Designing a minibinder for primosomal replication protein N

The target is primosomal replication protein N from Alcaligenaceae: MFVNQVQLQARLLEVKPLRHTPAGLPALDLVLQHQSEIIEASHPRMIELIIHARILGETAMVMSGVALGSEVRVKGFLAQARKNSGRVILHIQSVQFPSNAVAMVHSTV

The starting binder has 69 residues: QNIRYKIGIKSEKFRKRVEELLRKFEAGELSAEEAIEKIEEIMKEAEKEGYSGMVQVPIGDWVVIIQNQ

A model of the two together, with the target as the first chain:
Amino acid sequence: MFVNQVQLQARLLEVKPLRHTPAGLPALDLVLQHQSEIIEASHPRMIELIIHARILGETAMVMSGVALGSEVRVKGFLAQARKNSGRVILHIQSVQFPSNAVAMVHSTV
Amino acid sequence: QNIRYKIGIKSEKFRKRVEELLRKFEAGELSAEEAIEKIEEIMKEAEKEGYSGMVQVPIGDWVVIIQNQ
């Protein structure tokens, strides 16, 4: 069985409106912007990457409220956007985001 | 106080294991990274046994969501 696992640290560049699949699952489409420096063949290389991502289920509802520009750390897998497409989508299975990036729950003074 | 823990696994066994990890983290017995890794392992085990779910927990300054649907 082949492995298909991706970890990425990025910023939320775009969050599309929350939608639902034909099966009724919440779905959220995102655009992530990543910048890093890696060593390739003993030389530093600056990487800029913009990638489309998708979240299904309850996580999509939570992530729809996260502020643009927030740093996120995601894990998931890659799949083609559609049959015969050259574009890939990152399907997110887990996400970390700063606790101050969403509308807070009430604090009692 | 501001973000609630949610341990949405329909298995008392796996839910209790996540709760124990969170107690150890709060007691300083696990680092944040260790707690996250162990929760991910528990969610994979739960999925193999047919339990889907979602865990949402504050760890340090981060909210962590792990979903195994």

The site centres on the target's strand from Ile92 to Pro98, with Ser99 just beyond it and a neighbouring patch from Leu56 to Val62. The binder's third strand pairs with this target strand through backbone hydrogen bonds. Every structure and binding outcome here comes from computation, not experiment. Each design makes one substitution in the parent sequence, the best so far, which is kept unless the new design improves on it.

What does Q67R mean for binding? Reduced binding is predicted. In the binder's third strand, Gln67 hydrogen-bonds to the target's Thr59 and to the backbone of Leu56 and Thr59. Arginine keeps only the backbone pairing with target Gln93, and binder Ile65 loses touch with target Phe97. Glutamine's compact amide, both donor and acceptor, probably fits better here.

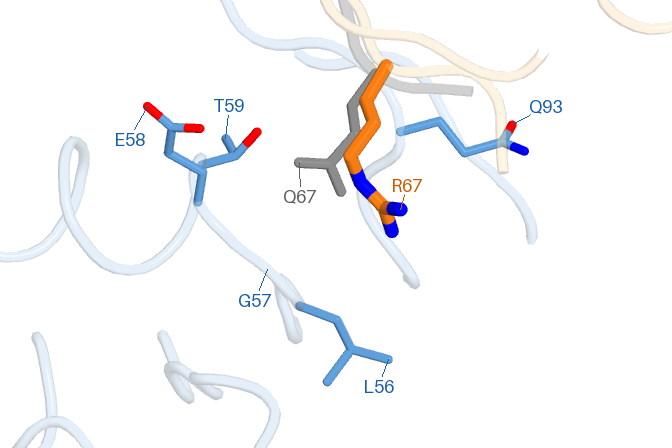
Q67R near target Leu56, Thr59 and Gln93, with the old side chain gray, the new one orange and target residues blue. These views use one predicted model apiece and draw its polar contacts as dashes; some don't hold up in repeat predictions, and the text doesn't count them.

Is it true that I65F would cost the binder some binding? Yes, a large loss is predicted. Ile65, also in the third strand, nestles against the target's Thr59, Val62, Val95 and Phe97. Phenylalanine keeps the backbone pairing but gives up packing against Val95, suggesting that a broad ring fits this hydrophobic spot poorly.

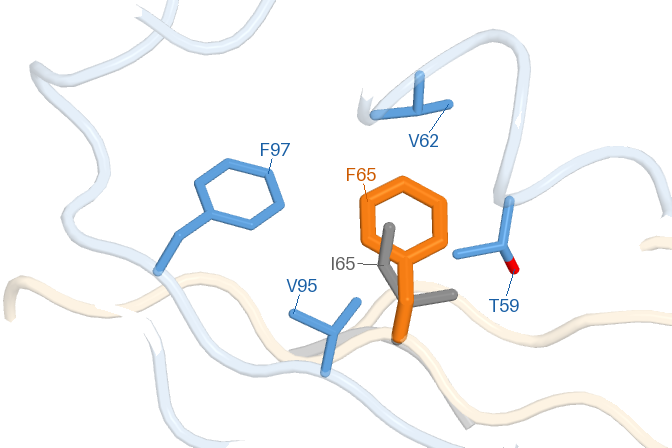
I65F with target Thr59, Val62, Val95 and Phe97.

Does M54K represent an improvement? No, it is a predicted regression. Met54, in the binder's second strand, rests against target Glu58. Lysine trades that packing for a salt bridge, and binder Gln67 loses its bond to the target's Thr59 backbone. Charge pairing alone apparently does not repay the lost packing.

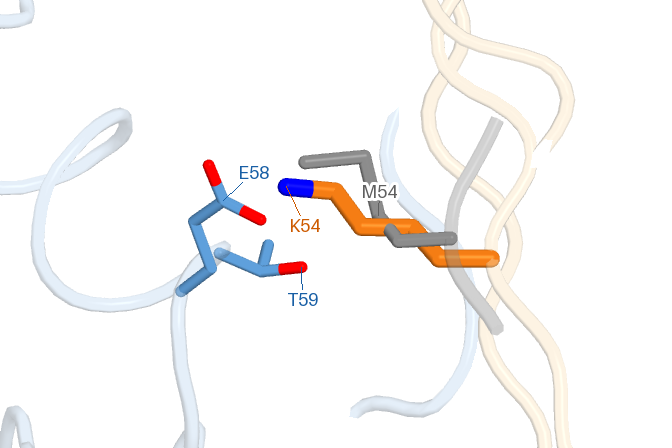
M54K with target Glu58 and Thr59.

Does Q69I strengthen the binder's hold? Yes, in the model it does. Gln69, the binder's last residue, has no lasting contact with the target, whereas isoleucine lies against target Leu56. Covering that hydrophobic side chain plausibly explains the gain. Q69I enters the parent sequence.

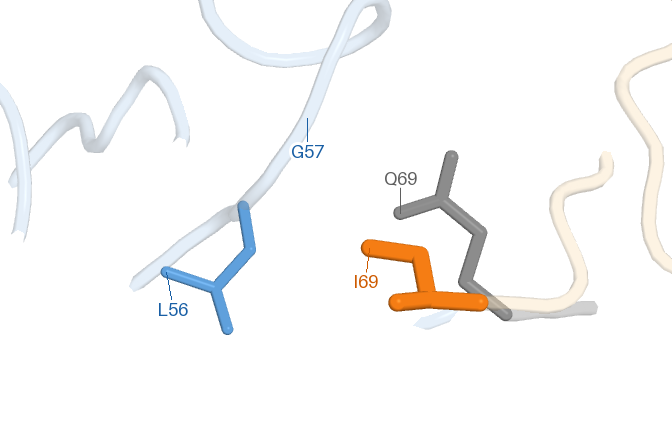
Q69I with target Leu56 and Gly57.

Would you expect I65V to push affinity up or down? Down, by the prediction. Valine at binder position 65 still touches the target's Thr59 and Val95 but no longer reaches Val62 or Phe97. One carbon smaller than isoleucine, it probably underfills the space.

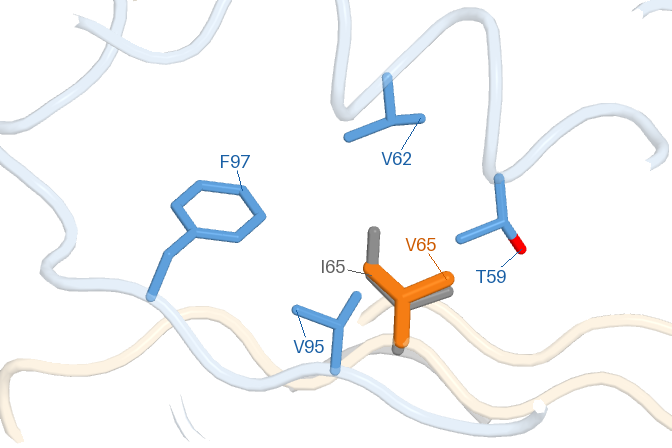
I65V with target Thr59, Val62, Val95 and Phe97.

If the binder carried I65H, would binding get stronger? No, it is expected to weaken greatly. Histidine gains a hydrogen bond to target Thr59 and contact with Glu58, but leaves the side chains of Val95 and Phe97. A polar ring seems a poor replacement for isoleucine's hydrophobic fit.

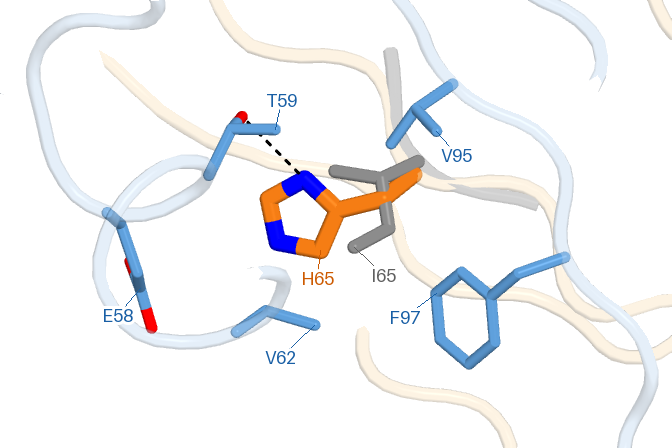
I65H with target Glu58, Thr59, Val62, Val95 and Phe97.

What does M54R mean for binding? Enhanced binding is predicted. Arginine keeps methionine's packing against target Glu58, adds a salt bridge to it and hydrogen-bonds to Thr59. Binder Ile65 loses contact with target Phe97, and binder Gln67 loses its bond to the Thr59 backbone. Lysine cost that bond too, so arginine's advantage likely comes from combining charge with packing and hydrogen bonding. M54R joins Q69I in the parent sequence.

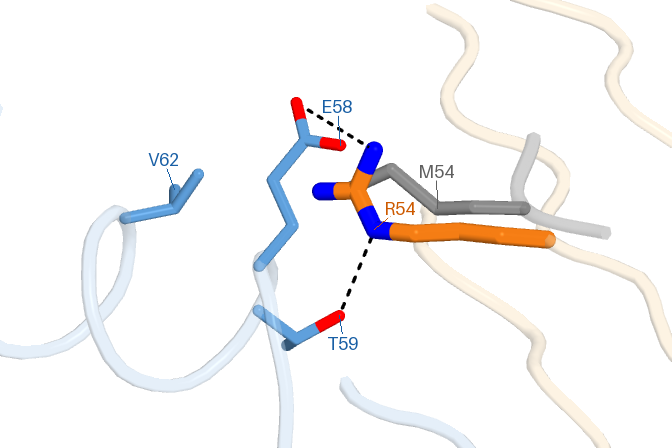
M54R with target Glu58, Thr59 and Val62.

Is it true that P58R would cost the binder some binding? No, it gains binding in the model. Pro58, in the binder's second strand, makes no persistent target contact. Arginine reaches target Ser99, lying against it and forming a hydrogen bond. That reach may explain the gain, though removing proline from a strand could also help. P58R is carried forward.

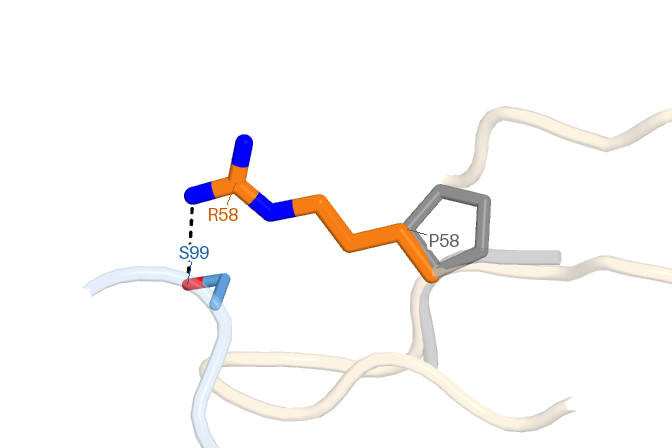
P58R with target Ser99.

Does E33K represent an improvement? No, predicted binding is neither better nor worse. Neither glutamate nor lysine at this position in the binder's second helix engages the target steadily, which may be why reversing the charge matters little.

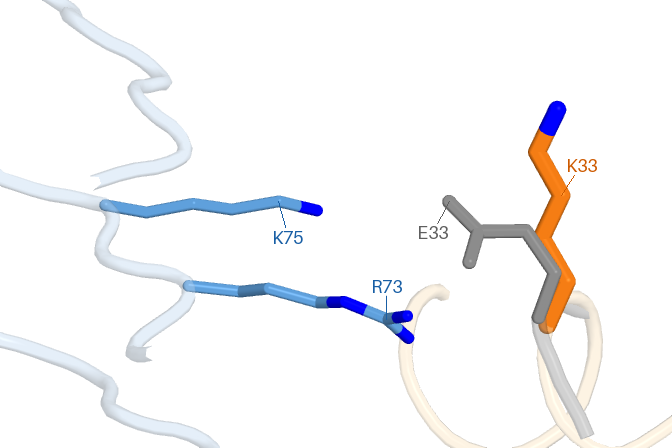
E33K with target Arg73 and Lys75.

Does I69L strengthen the binder's hold? No, modelled binding stays roughly where it was. Leucine leans on target Leu56 just as isoleucine does, so the binder's tip seems tolerant of different branching. The parent sequence keeps Ile69.

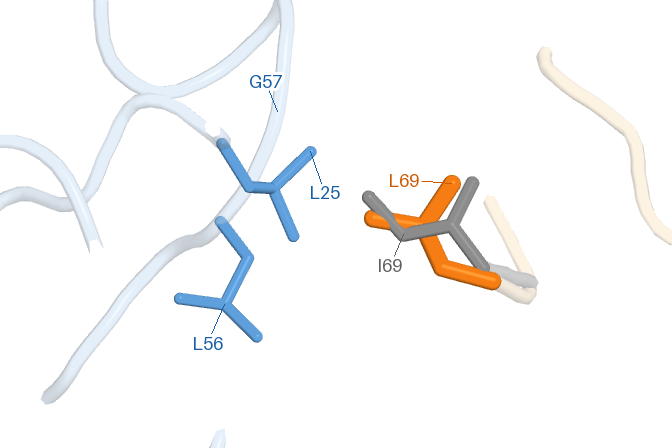
I69L with target Leu25, Leu56 and Gly57.

Would you expect I69V to push affinity up or down? Neither way, the prediction suggests. Valine keeps the contact with target Leu56 and also touches Leu25, without a clear benefit. Any of these branched hydrophobic residues appears to serve, and Ile69 stays.

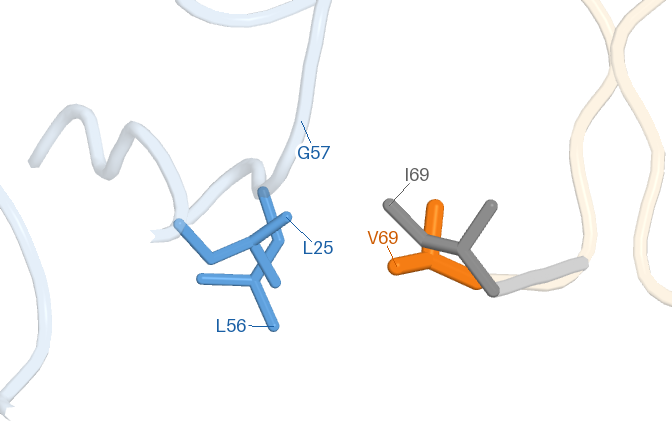
I69V with target Leu25, Leu56 and Gly57.

If the binder carried Q67M, would binding get stronger? No, it is predicted to be far weaker. The model cannot place this design on the target with confidence, so its contacts are unknown. Methionine lacks the amide that bonds to target Thr59 and the Leu56 backbone, and losing that anchor is a plausible cause.

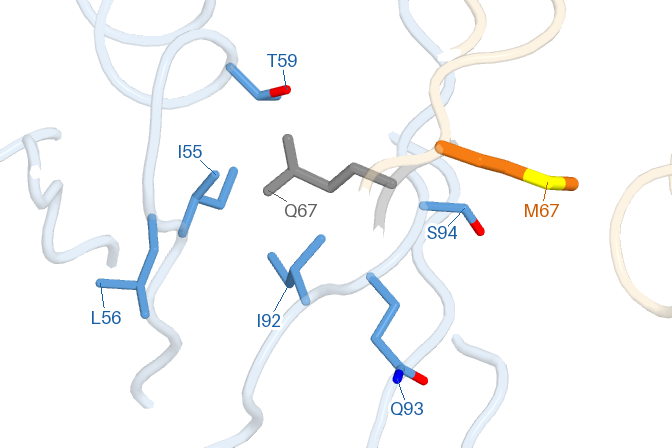
Q67M laid onto the parent's pose, with target Ile55, Leu56, Thr59, Ile92, Gln93 and Ser94.

What does E40P mean for binding? Sharply reduced binding is predicted. In the parent sequence, Glu40 of the second helix lies against target Lys75, forms a salt bridge with it and hydrogen-bonds to Ser94. Proline keeps none of this. It may also distort the helix, and this design cannot separate the two effects.

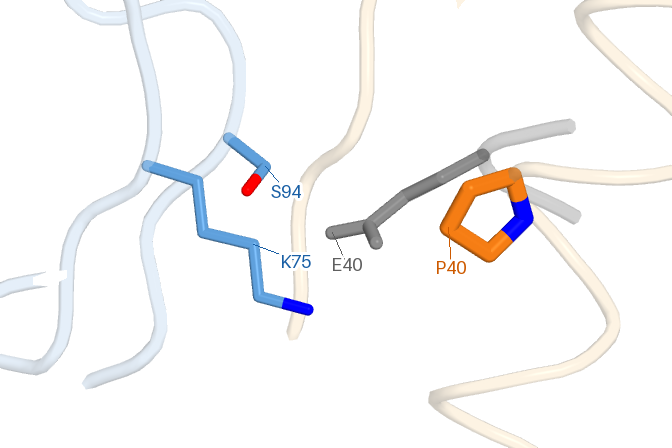
E40P with target Lys75 and Ser94.

Is it true that E37W would cost the binder some binding? No, computed binding is about the same. Glu37 sits a helical turn from the binder's Glu40 but has no steady hold on the target, and tryptophan finds none either. The added bulk apparently goes unused.

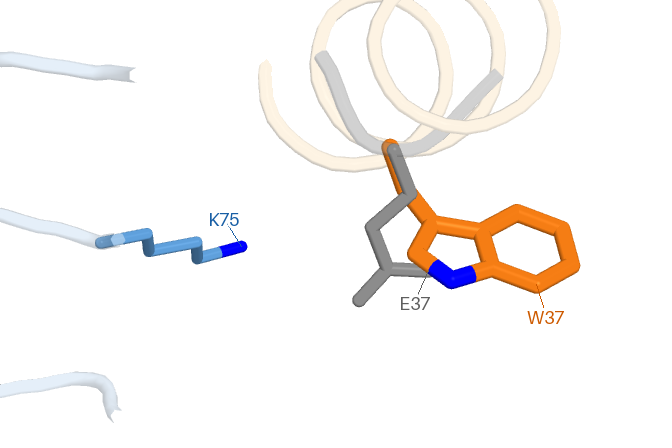
E37W with target Lys75.

Does D61V represent an improvement? No, the model shows a regression. Asp61, in the loop before the binder's third strand, hydrogen-bonds to target Ser99 through its backbone, and valine does the same. The contacts therefore do not explain the loss; aspartate may simply suit the turn better.

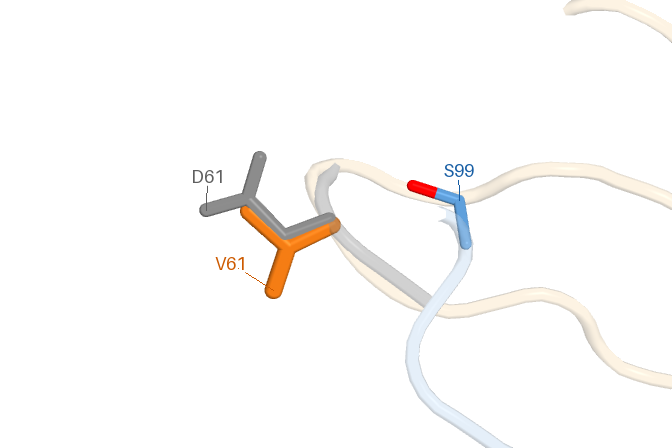
D61V with target Ser99.

Does W62I strengthen the binder's hold? No, predicted binding gets weaker. The binder's Trp62, in the third strand, spreads across the target's Glu71, Gln96, Phe97 and Pro98. Isoleucine misses Glu71 and only grazes Gln96 through Ser99, so this surface probably needs the breadth of a large ring.

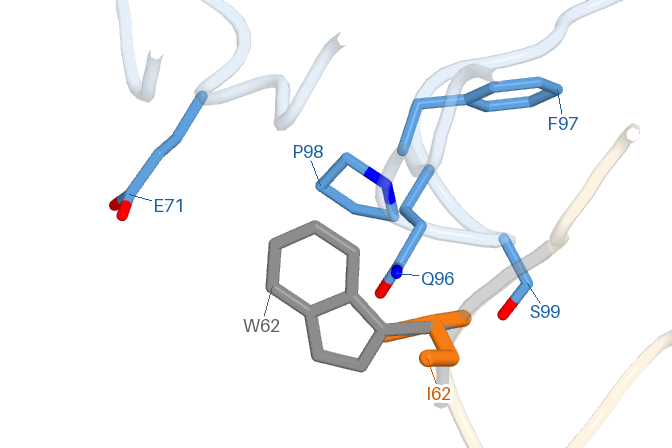
W62I with target Glu71, Gln96, Phe97, Pro98 and Ser99.

The best design carries M54R, P58R and Q69I. It has a confidently modelled interface and is predicted to bind far better than the starting binder: QNIRYKIGIKSEKFRKRVEELLRKFEAGELSAEEAIEKIEEIMKEAEKEGYSGRVQVRIGDWVVIIQNI

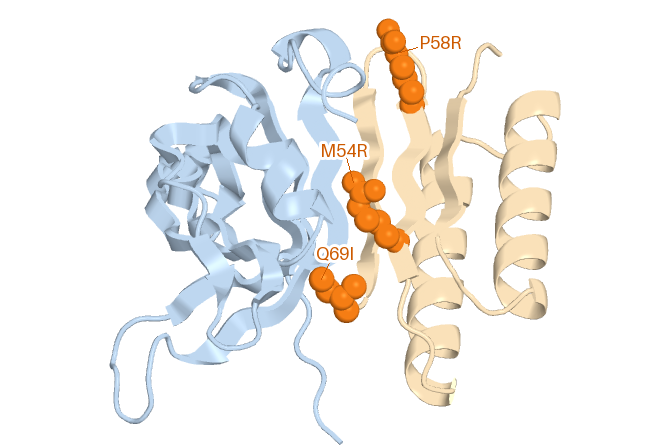
The final complex, with the target pale blue, the binder pale orange and the side chains that differ from the start as orange spheres.

What, then, does this target want? The predictions favor a binder strand whose residues 61 to 67 pair with the target backbone from Ser99 to Gln93. Along it, they favor broad Trp62 over target Gln96 to Pro98, aliphatic Ile65 against target Thr59, Val62 and Val95, and the amide of Gln67 at target Leu56 and Thr59, with Asp61 kept in the preceding loop. Around that core, they favor binder Glu40 facing target Lys75, Arg54 at target Glu58 and Thr59, Arg58 reaching target Ser99, and isoleucine, leucine or valine at position 69 against target Leu56.

In the binder, the predictions argue against rings or a smaller side chain at 65, arginine or methionine at 67, lysine at 54, proline at 40, valine at 61 and isoleucine at 62. The substitutions tried at 33 and 37, which make no lasting contact, offer no predicted gain.